Scientist: Which surface of the target does the binder cover?

Colleague: A patch of helix, loop and strand on an ArsR-family transcriptional regulator from Caenispirillum bisanense. The structures and outcomes here are all model predictions, untested by experiment.

Scientist: The target sequence is: MSMTGDPQTQVMADRLAALGHPTRITIVEHLAHCPEGLAVTALQEALGIPLSTLSHHLVKLVHCGIVSQHRNGRTLLCRVEAGVLADVSSRLSPAARPPDGEA

The starting nanobody, numbered sequentially along its chain, is: QVQLQESGGGLVQAGGSLRLSCAASRSISSMLYMNWYRQPPGMQRELVATITKKDTPYYADSVKGRFTISRDRARNTVYLQMNSLKPEDTGVYYCNALLRRRGSGTLVSYWGQGTQVTVSS

Backbone model:
């Protein structure tokens, strides 16, 4: 018997599991600050890790929908999907609800 | 706190050249990335070029071969040399810098105010 039954909860769980690694948190942090994307090789240079290691982590982030990749000529750009980080925050934080007194 | 100021925009005829400058109020040697973005009229902002901490450049396909990003560490300035300009290059150009805060290790990004580039046919 499925306890969840909610596909959106499973998606959130997969995203949180993907973020449960120091390297993947760092990747997402860099990409969040460059919202129109970064070249994979620029990201690799900044992180100082082998390209194969970065690719391994990016595959996990792409699979769960946190990151997307777009080819621009010979350049592969990575970016965080719009709204994904806000969705994670709002699902888990009461402060993400519209505040009654903030207006 | 880092302040970024763009300059060098203006009106230029197609085929012409402009050099944009992004001057930083503090040293840019430790910045992880410095980016140029542009926002064409009525369109979304797009990445134009990136220069890394090691001075490695990356370019959007639409500007590759025509634009050159470079850095002058002594002047704390990043440049975008724009050659063979086309009307499609018209837009507001923004510089952006990403650095890691000393101590905490938290990433912080800073944006300039933008400079208008208009390329007439």

How do they meet?

Colleague: The binder's CDR3 lies against the target's Glu29, His30 and His33. CDR1 places Tyr33 among the target's His30, Leu38, Ala42 and Ala46, while CDR2 covers Ala39, Thr41, Ala42 and Glu45. The framework reaches the target's Glu36, Asn72 and Gly73. Each variant is compared with the template, meaning the best design so far.

Scientist: Characterise the binding outcome of K53E, in CDR2.

Colleague: Predicted binding improves. The binder's Lys53 has no lasting contact, and glutamate only grazes the target's Glu45, so local contacts don't explain it. Elsewhere, the binder's Tyr37 gains a hydrogen bond to the target's Gly37 backbone, and its Leu47 and Trp111 settle against Leu77 and Pro35, respectively. K53E enters the template.

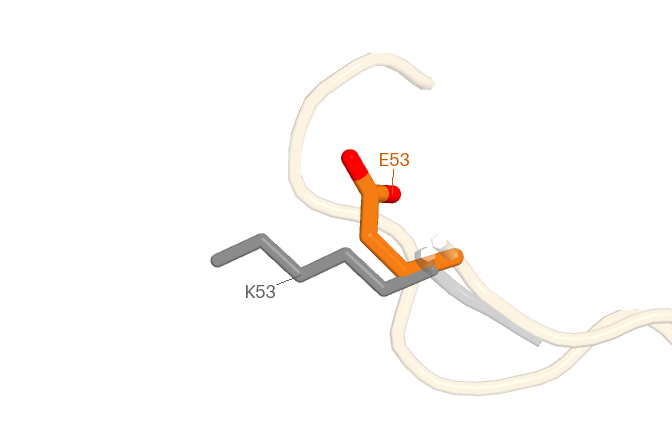
K53E, with the old side chain gray and the new one orange; target residues are blue in close-ups, but none is near enough to appear here. Each close-up shows one of several predicted models, with close polar atoms joined by dashes; the text follows the consensus of the predictions, so the two can differ.

Scientist: Is binding impaired by L98Y, in CDR3?

Colleague: Yes, severely, in the prediction. The binder's Leu98 rests against the target's His30 and His33, whereas the tyrosine variant cannot be placed reliably. The ring may be too bulky for that space.

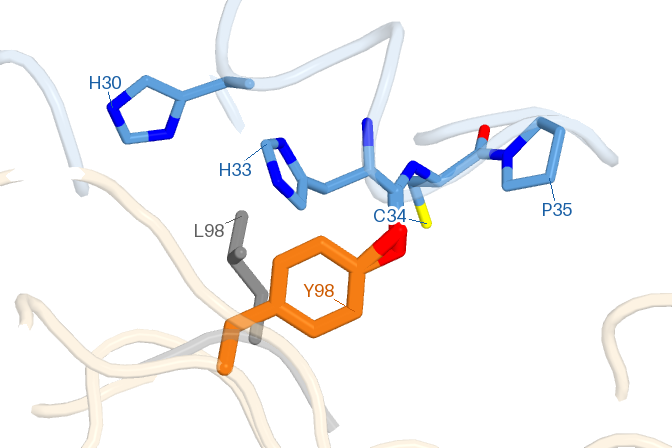
L98Y beside the target's His30, His33, Cys34 and Pro35.

Scientist: Help me understand how Y59H, in CDR2, affects recognition.

Colleague: Predicted recognition is essentially the same. The binder's Tyr59 just brushes the target's Asn72, and histidine makes no persistent contact, so little seems at stake. The binder's Asp61 gains a hydrogen bond to the target's Arg74 backbone, but the template stays.

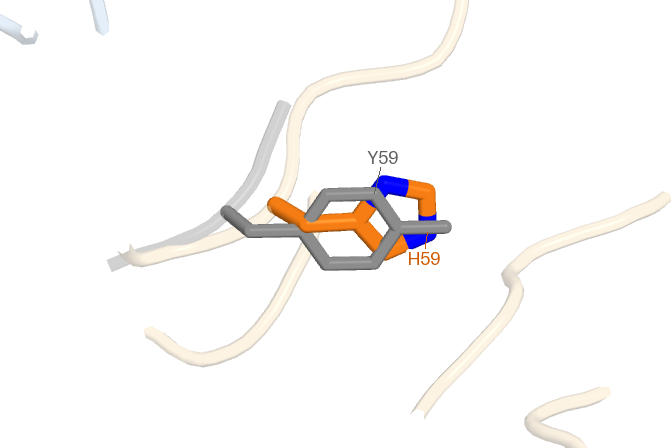
Y59H, with no target residue close enough to draw.

Scientist: Would Y58F, next door, tighten or loosen the grip?

Colleague: Neither, the model suggests. Phenylalanine keeps the tyrosine's packing against the target's Ala39, Thr41 and Ala42 but lacks the hydroxyl that bonds to the Thr41 backbone. The ring appears to be the useful part. Tyr58 stays in the template.

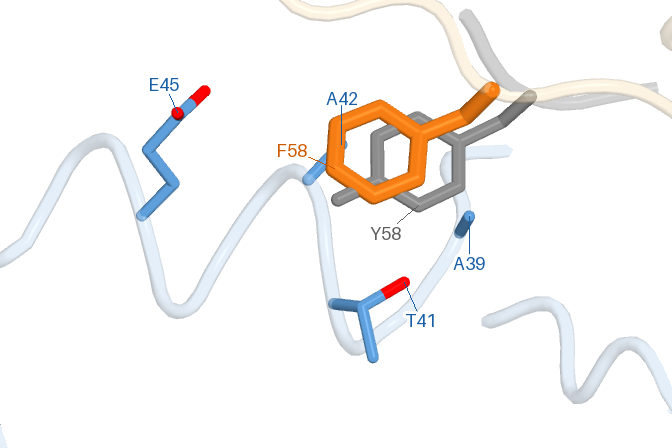
Y58F with the target's Ala39, Thr41, Ala42 and Glu45.

Scientist: Is the L98V variant better, worse or the same as the template?

Colleague: Better, by prediction. The shorter valine gives up the target's His30 but keeps His33. The binder's Leu107 gains a backbone hydrogen bond to the target's Glu29, while its Tyr33 loses touch with Leu43. Given the tyrosine result, a compact side chain may let CDR3 sit more snugly. The template now carries K53E+L98V.

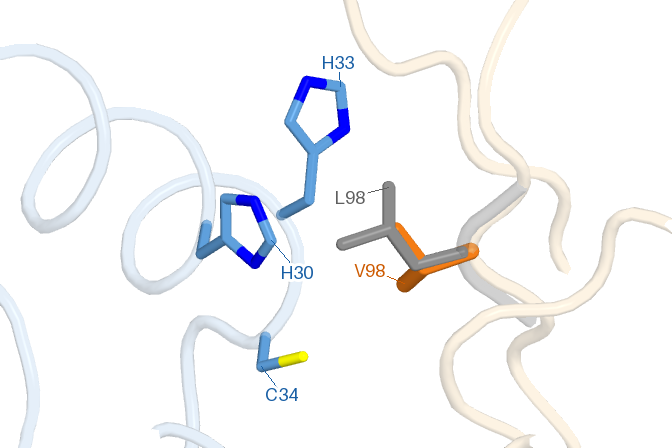
L98V near the target's His30, His33 and Cys34.

Scientist: Characterise the outcome of Y58F on this template.

Colleague: Predicted binding is unchanged. Again the ring stays against the target's Ala39, Thr41 and Ala42, and losing the hydrogen bond to Thr41 has no evident cost. The mutation is not kept.

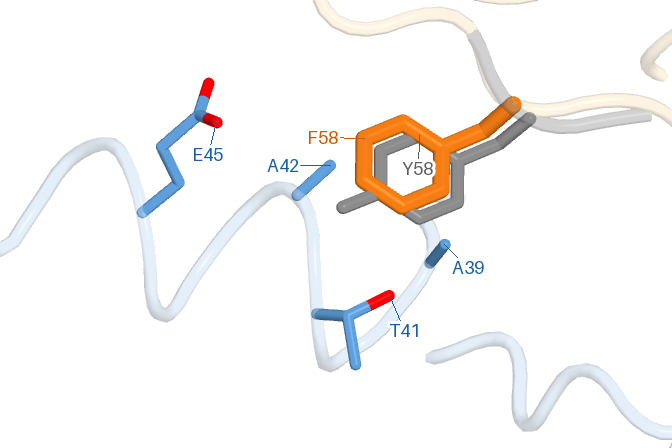
Y58F alongside the target's Ala39, Thr41, Ala42 and Glu45.

Scientist: Does Y33D, in CDR1, impair binding?

Colleague: Yes, the predicted loss is large. The binder's Tyr33 hydrogen-bonds to the target's His30 and nestles among Cys34, Leu38, Ala42 and Ala46. With aspartate, no dependable binding arrangement emerges. A short, charged side chain probably leaves this largely nonpolar pocket unfilled and is costly to bury.

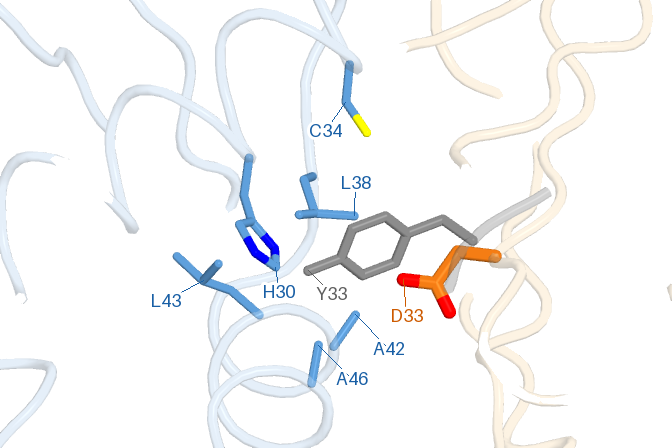
The Y33D variant laid onto the earlier design's pose, with the target's His30, Cys34, Leu38, Ala42, Leu43 and Ala46.

Scientist: What does Y59R+V98I+L107F+S109N do to recognition?

Colleague: Predicted recognition suffers greatly. In the binder's CDR3, Ile98 trades the target's His33 for Cys34. Phe107 still covers Glu29, His30 and His33 but loses the backbone bond to Glu29, and Asn109 loses serine's hydrogen bond to His33. In CDR2, Arg59 only skims the target's Thr75, as tyrosine does. The binder's Arg45 and Trp111 also leave Glu36 and Pro35. Larger CDR3 side chains may crowd the helix, but no single mutation can be blamed.

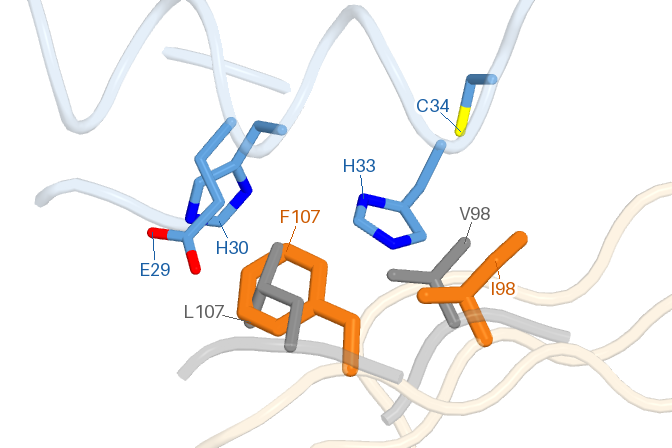
L107F and V98I with the target's Glu29, His30, His33 and Cys34.

Scientist: Would Y59H tighten or loosen this template's grip?

Colleague: Likely neither, according to the model. The binder's Tyr59 has only a glancing contact with the target's Thr75, and histidine has nothing steady. Neighbouring Tyr58 loses its hydrogen bond to the target's Thr41, which already looks dispensable. The template stands.

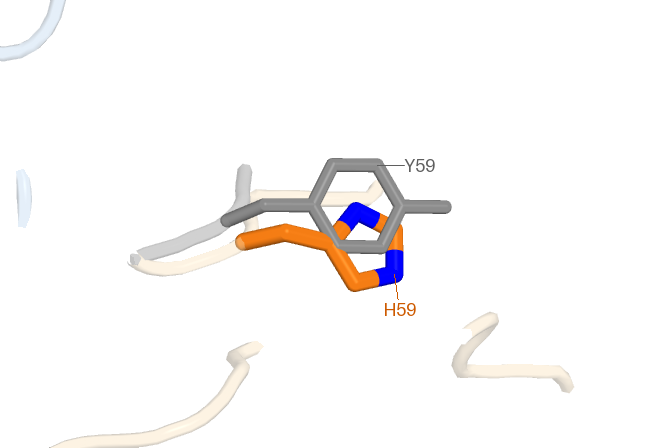
Y59H, without any target residue in drawing range.

Scientist: Is T106S, in CDR3, better, worse or the same?

Colleague: About the same in predicted binding. Both side chains only brush the target's Glu29, so threonine's extra methyl seems to do little. The binder's Asp61 slips away from the target's Gly73. Thr106 remains.

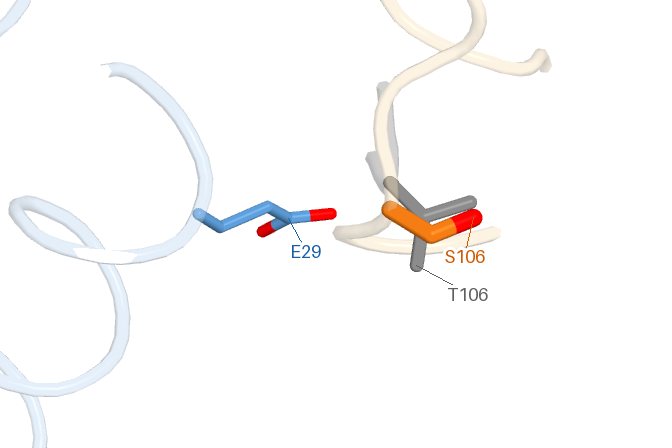
T106S beside the target's Glu29.

Scientist: Characterise the binding outcome of Y58R.

Colleague: Predicted binding is badly impaired. Arginine only grazes the target's Ala39 and Thr41, losing Ala42 and the hydrogen bond. The binder's Asp61 exchanges its backbone bond to the target's Asn72 and its packing against Gly73 for a bond to the Gly73 backbone. Since phenylalanine is tolerated, this patch seems to need a ring, which a flexible, charged chain replaces poorly.

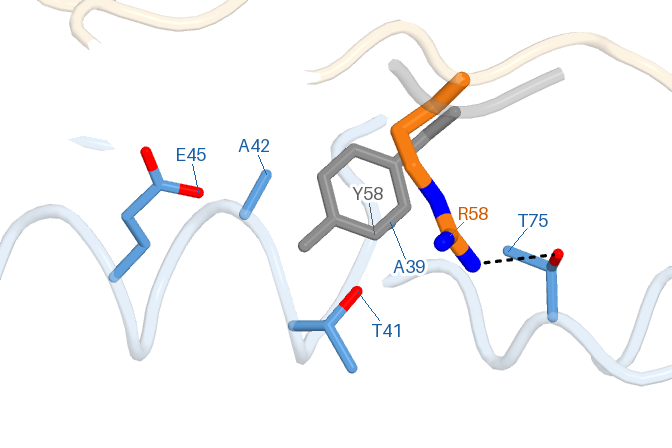
Y58R with the target's Ala39, Thr41, Ala42, Glu45 and Thr75.

Scientist: Is binding impaired by T56K, in CDR2?

Colleague: No, it's predicted to be preserved. The binder's Thr56 hydrogen-bonds to the target's Glu45, while lysine hardly reaches it despite the opposite charge. Elsewhere, the binder's Arg45 gains a salt bridge to the target's Glu36, and its Tyr58 loses the bond to Thr41. These changes may offset one another. The template keeps threonine.

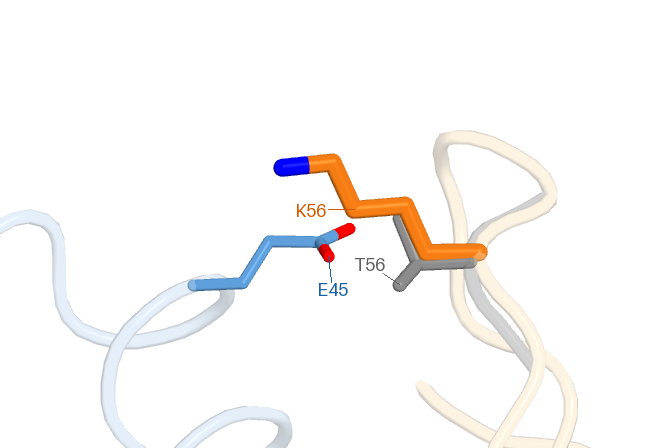
T56K near the target's Glu45.

Scientist: How does Y33R affect recognition of the target?

Colleague: It suffers heavily in the prediction. Arginine keeps the hydrogen bond to the target's His30 and touches Cys34 and Leu38, but abandons Ala42 and Ala46. The binder's Leu47 and Thr52 lose Leu77 and Ala42, although its Leu107 gains a backbone bond to His33. Together with aspartate, this suggests that the pocket wants an uncharged ring, and that the hydrogen bond alone is insufficient.

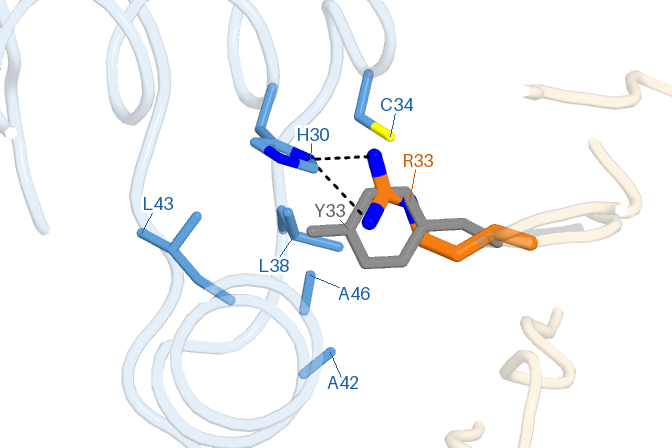
Y33R among the target's His30, Cys34, Leu38, Ala42, Leu43 and Ala46.

Scientist: Would T52Y, in CDR2, tighten or loosen the grip?

Colleague: Loosen it considerably, the model predicts. The binder's Thr52 sits against the target's Ala42 and Glu45 and hydrogen-bonds to the latter. Tyrosine retains only Ala42. The binder's Tyr58 shifts from Thr41 and Ala42 toward Thr75 and Leu77, and its Arg100 gains a bond to the target's Ala46 backbone. The added bulk probably pushes CDR2 out of place.

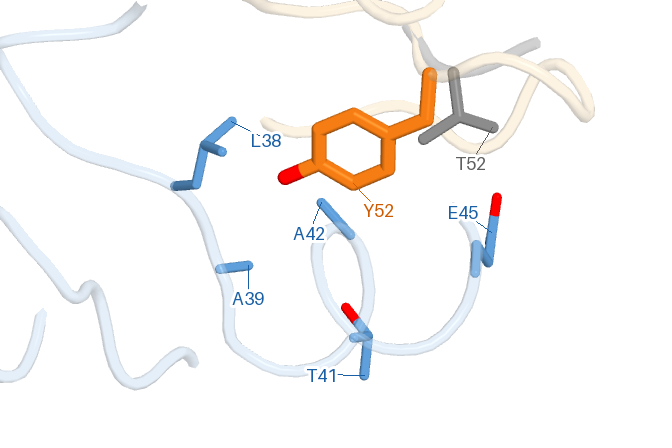
T52Y with the target's Leu38, Ala39, Thr41, Ala42 and Glu45.

Scientist: Is T56V better, worse or the same as the template?

Colleague: Predicted to be much the same. Valine resembles threonine in shape but cannot make its hydrogen bond to the target's Glu45. As with lysine, the binder's Arg45 gains the Glu36 salt bridge and its Tyr58 loses the Thr41 bond. Thr56 stays, though its hydroxyl looks optional.

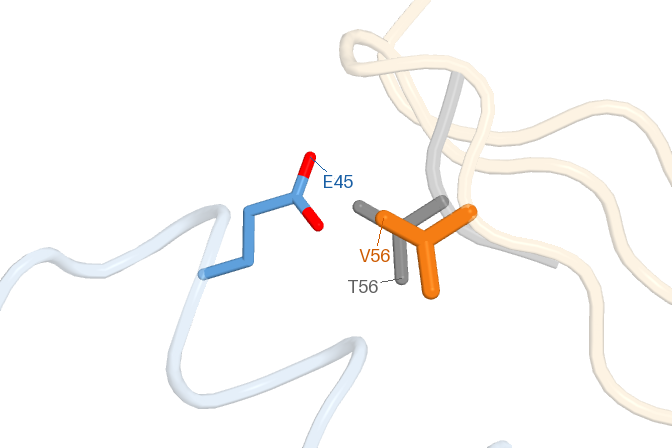
T56V next to the target's Glu45.

Scientist: Characterise the binding outcome of Y58F+Y59H+N96P+G105S.

Colleague: Predicted binding improves. The binder's Phe58 keeps the target's Ala39 but moves from Thr41 and Ala42 to Asn72, Thr75 and Leu77, while His59 gains a backbone hydrogen bond to Asn72. In CDR3, Pro96 drops asparagine's faint contact with the target's His33, and Ser105 newly grazes Glu29. The binder's Tyr37 gains Pro35, its Leu47 meets Glu36, and its Arg45 forms the Glu36 salt bridge, while Asp61 and Trp111 lose their packing against Gly73 and Pro35.

Y58F and Y59H are each neutral alone, so the gain may come from the CDR3 mutations or from the combination. All four enter the template.

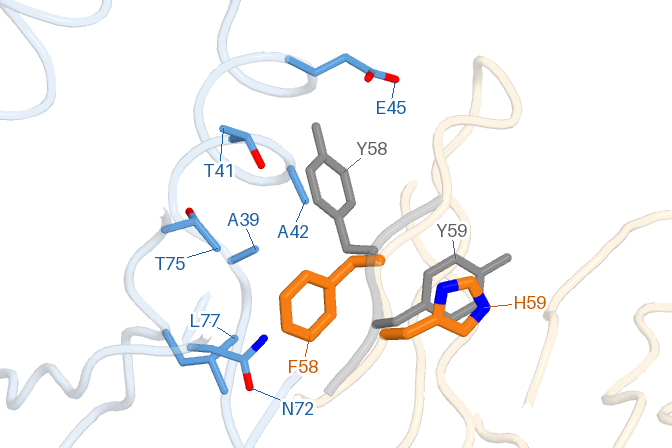
Y58F and Y59H with the target's Ala39, Thr41, Ala42, Glu45, Asn72, Thr75 and Leu77.

Scientist: Does V108I, in CDR3, impair binding?

Colleague: No, it's expected to hold steady. Either side chain only skims the target's His33, so the extra carbon apparently finds nothing to fill. The template keeps valine.

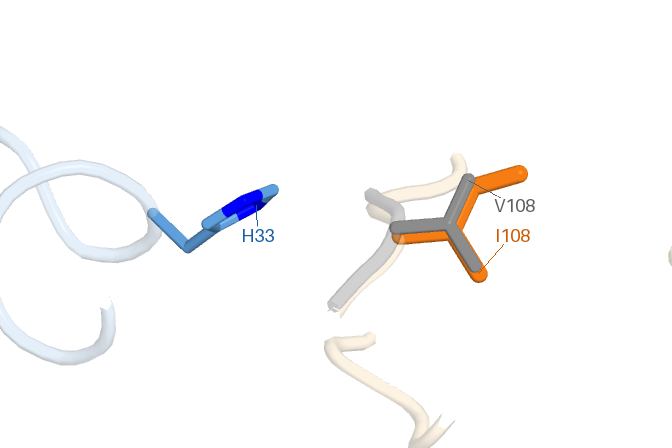
V108I near the target's His33.

Scientist: Help me understand the effect of T52N+K54R+H59Q+R100A on recognition.

Colleague: Predicted recognition falls sharply, and the variant has no trustworthy placement on the target. In the template, the binder's Thr52 side chain and Lys54 backbone hydrogen-bond to the target's Glu45, its His59 backbone bonds to Asn72, and its Arg100 just brushes Ala46. Disturbing the hold on Glu45 is a plausible cause, but the mutations' effects cannot be separated.

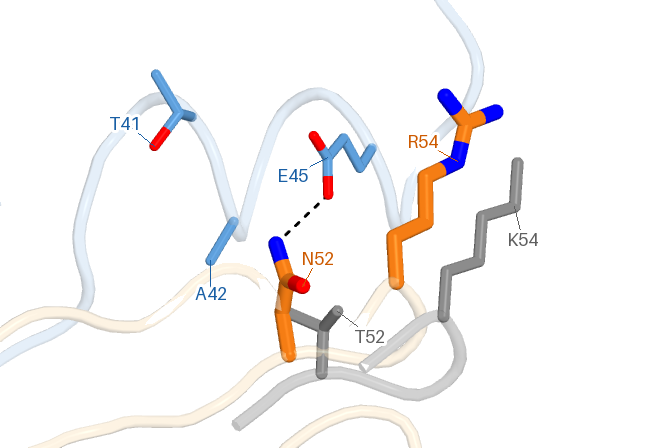
T52N and K54R with the target's Thr41, Ala42 and Glu45.

Scientist: Which design is best overall?

Colleague: The template carrying K53E+Y58F+Y59H+N96P+L98V+G105S. It is predicted to bind far better than the starting nanobody, with a confidently modelled interface. Its sequence is: QVQLQESGGGLVQAGGSLRLSCAASRSISSMLYMNWYRQPPGMQRELVATITEKDTPFHADSVKGRFTISRDRARNTVYLQMNSLKPEDTGVYYCPAVLRRRGSSTLVSYWGQGTQVTVSS

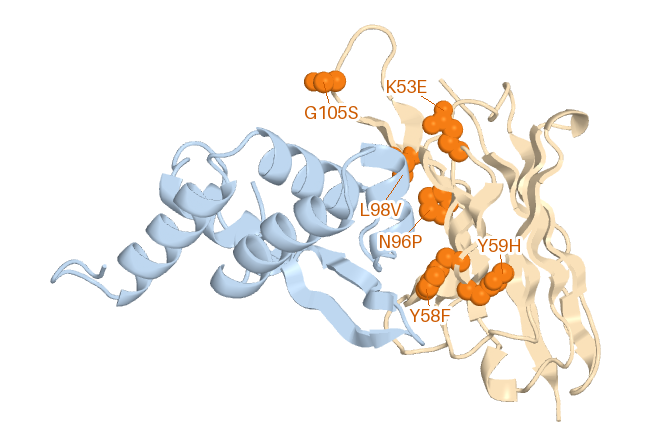
The whole final complex, with the target pale blue, the binder pale orange and side chains that differ from the start as orange spheres.

Scientist: So what does this target want from a binder?

Colleague: The predictions favor aromatic rings at two binder positions. Tyr33 fills the pocket formed by the target's His30, Cys34, Leu38, Ala42 and Ala46, and position 58 takes tyrosine or phenylalanine beside Ala39. They also favor small side chains where space looks tight: the binder's Thr52 against Ala42 and Glu45, and its Val98 against His33.

Around these, the best design holds the target's Glu29 and His33 with Leu107 and Ser109, Glu45 with the Lys54 backbone, Glu36 with framework residues Tyr37, Arg45 and Leu47, and Asn72 with Asp61 and the His59 backbone. Glutamate is favored over lysine at binder position 53, apparently indirectly, while positions 56, 59, 106 and 108 tolerate the single mutations tried.

The predictions argue against charged replacements at binder positions 33 and 58, and against bulky rings at 52 and 98. Filling the nonpolar patches without crowding appears to matter more than keeping every hydrogen bond.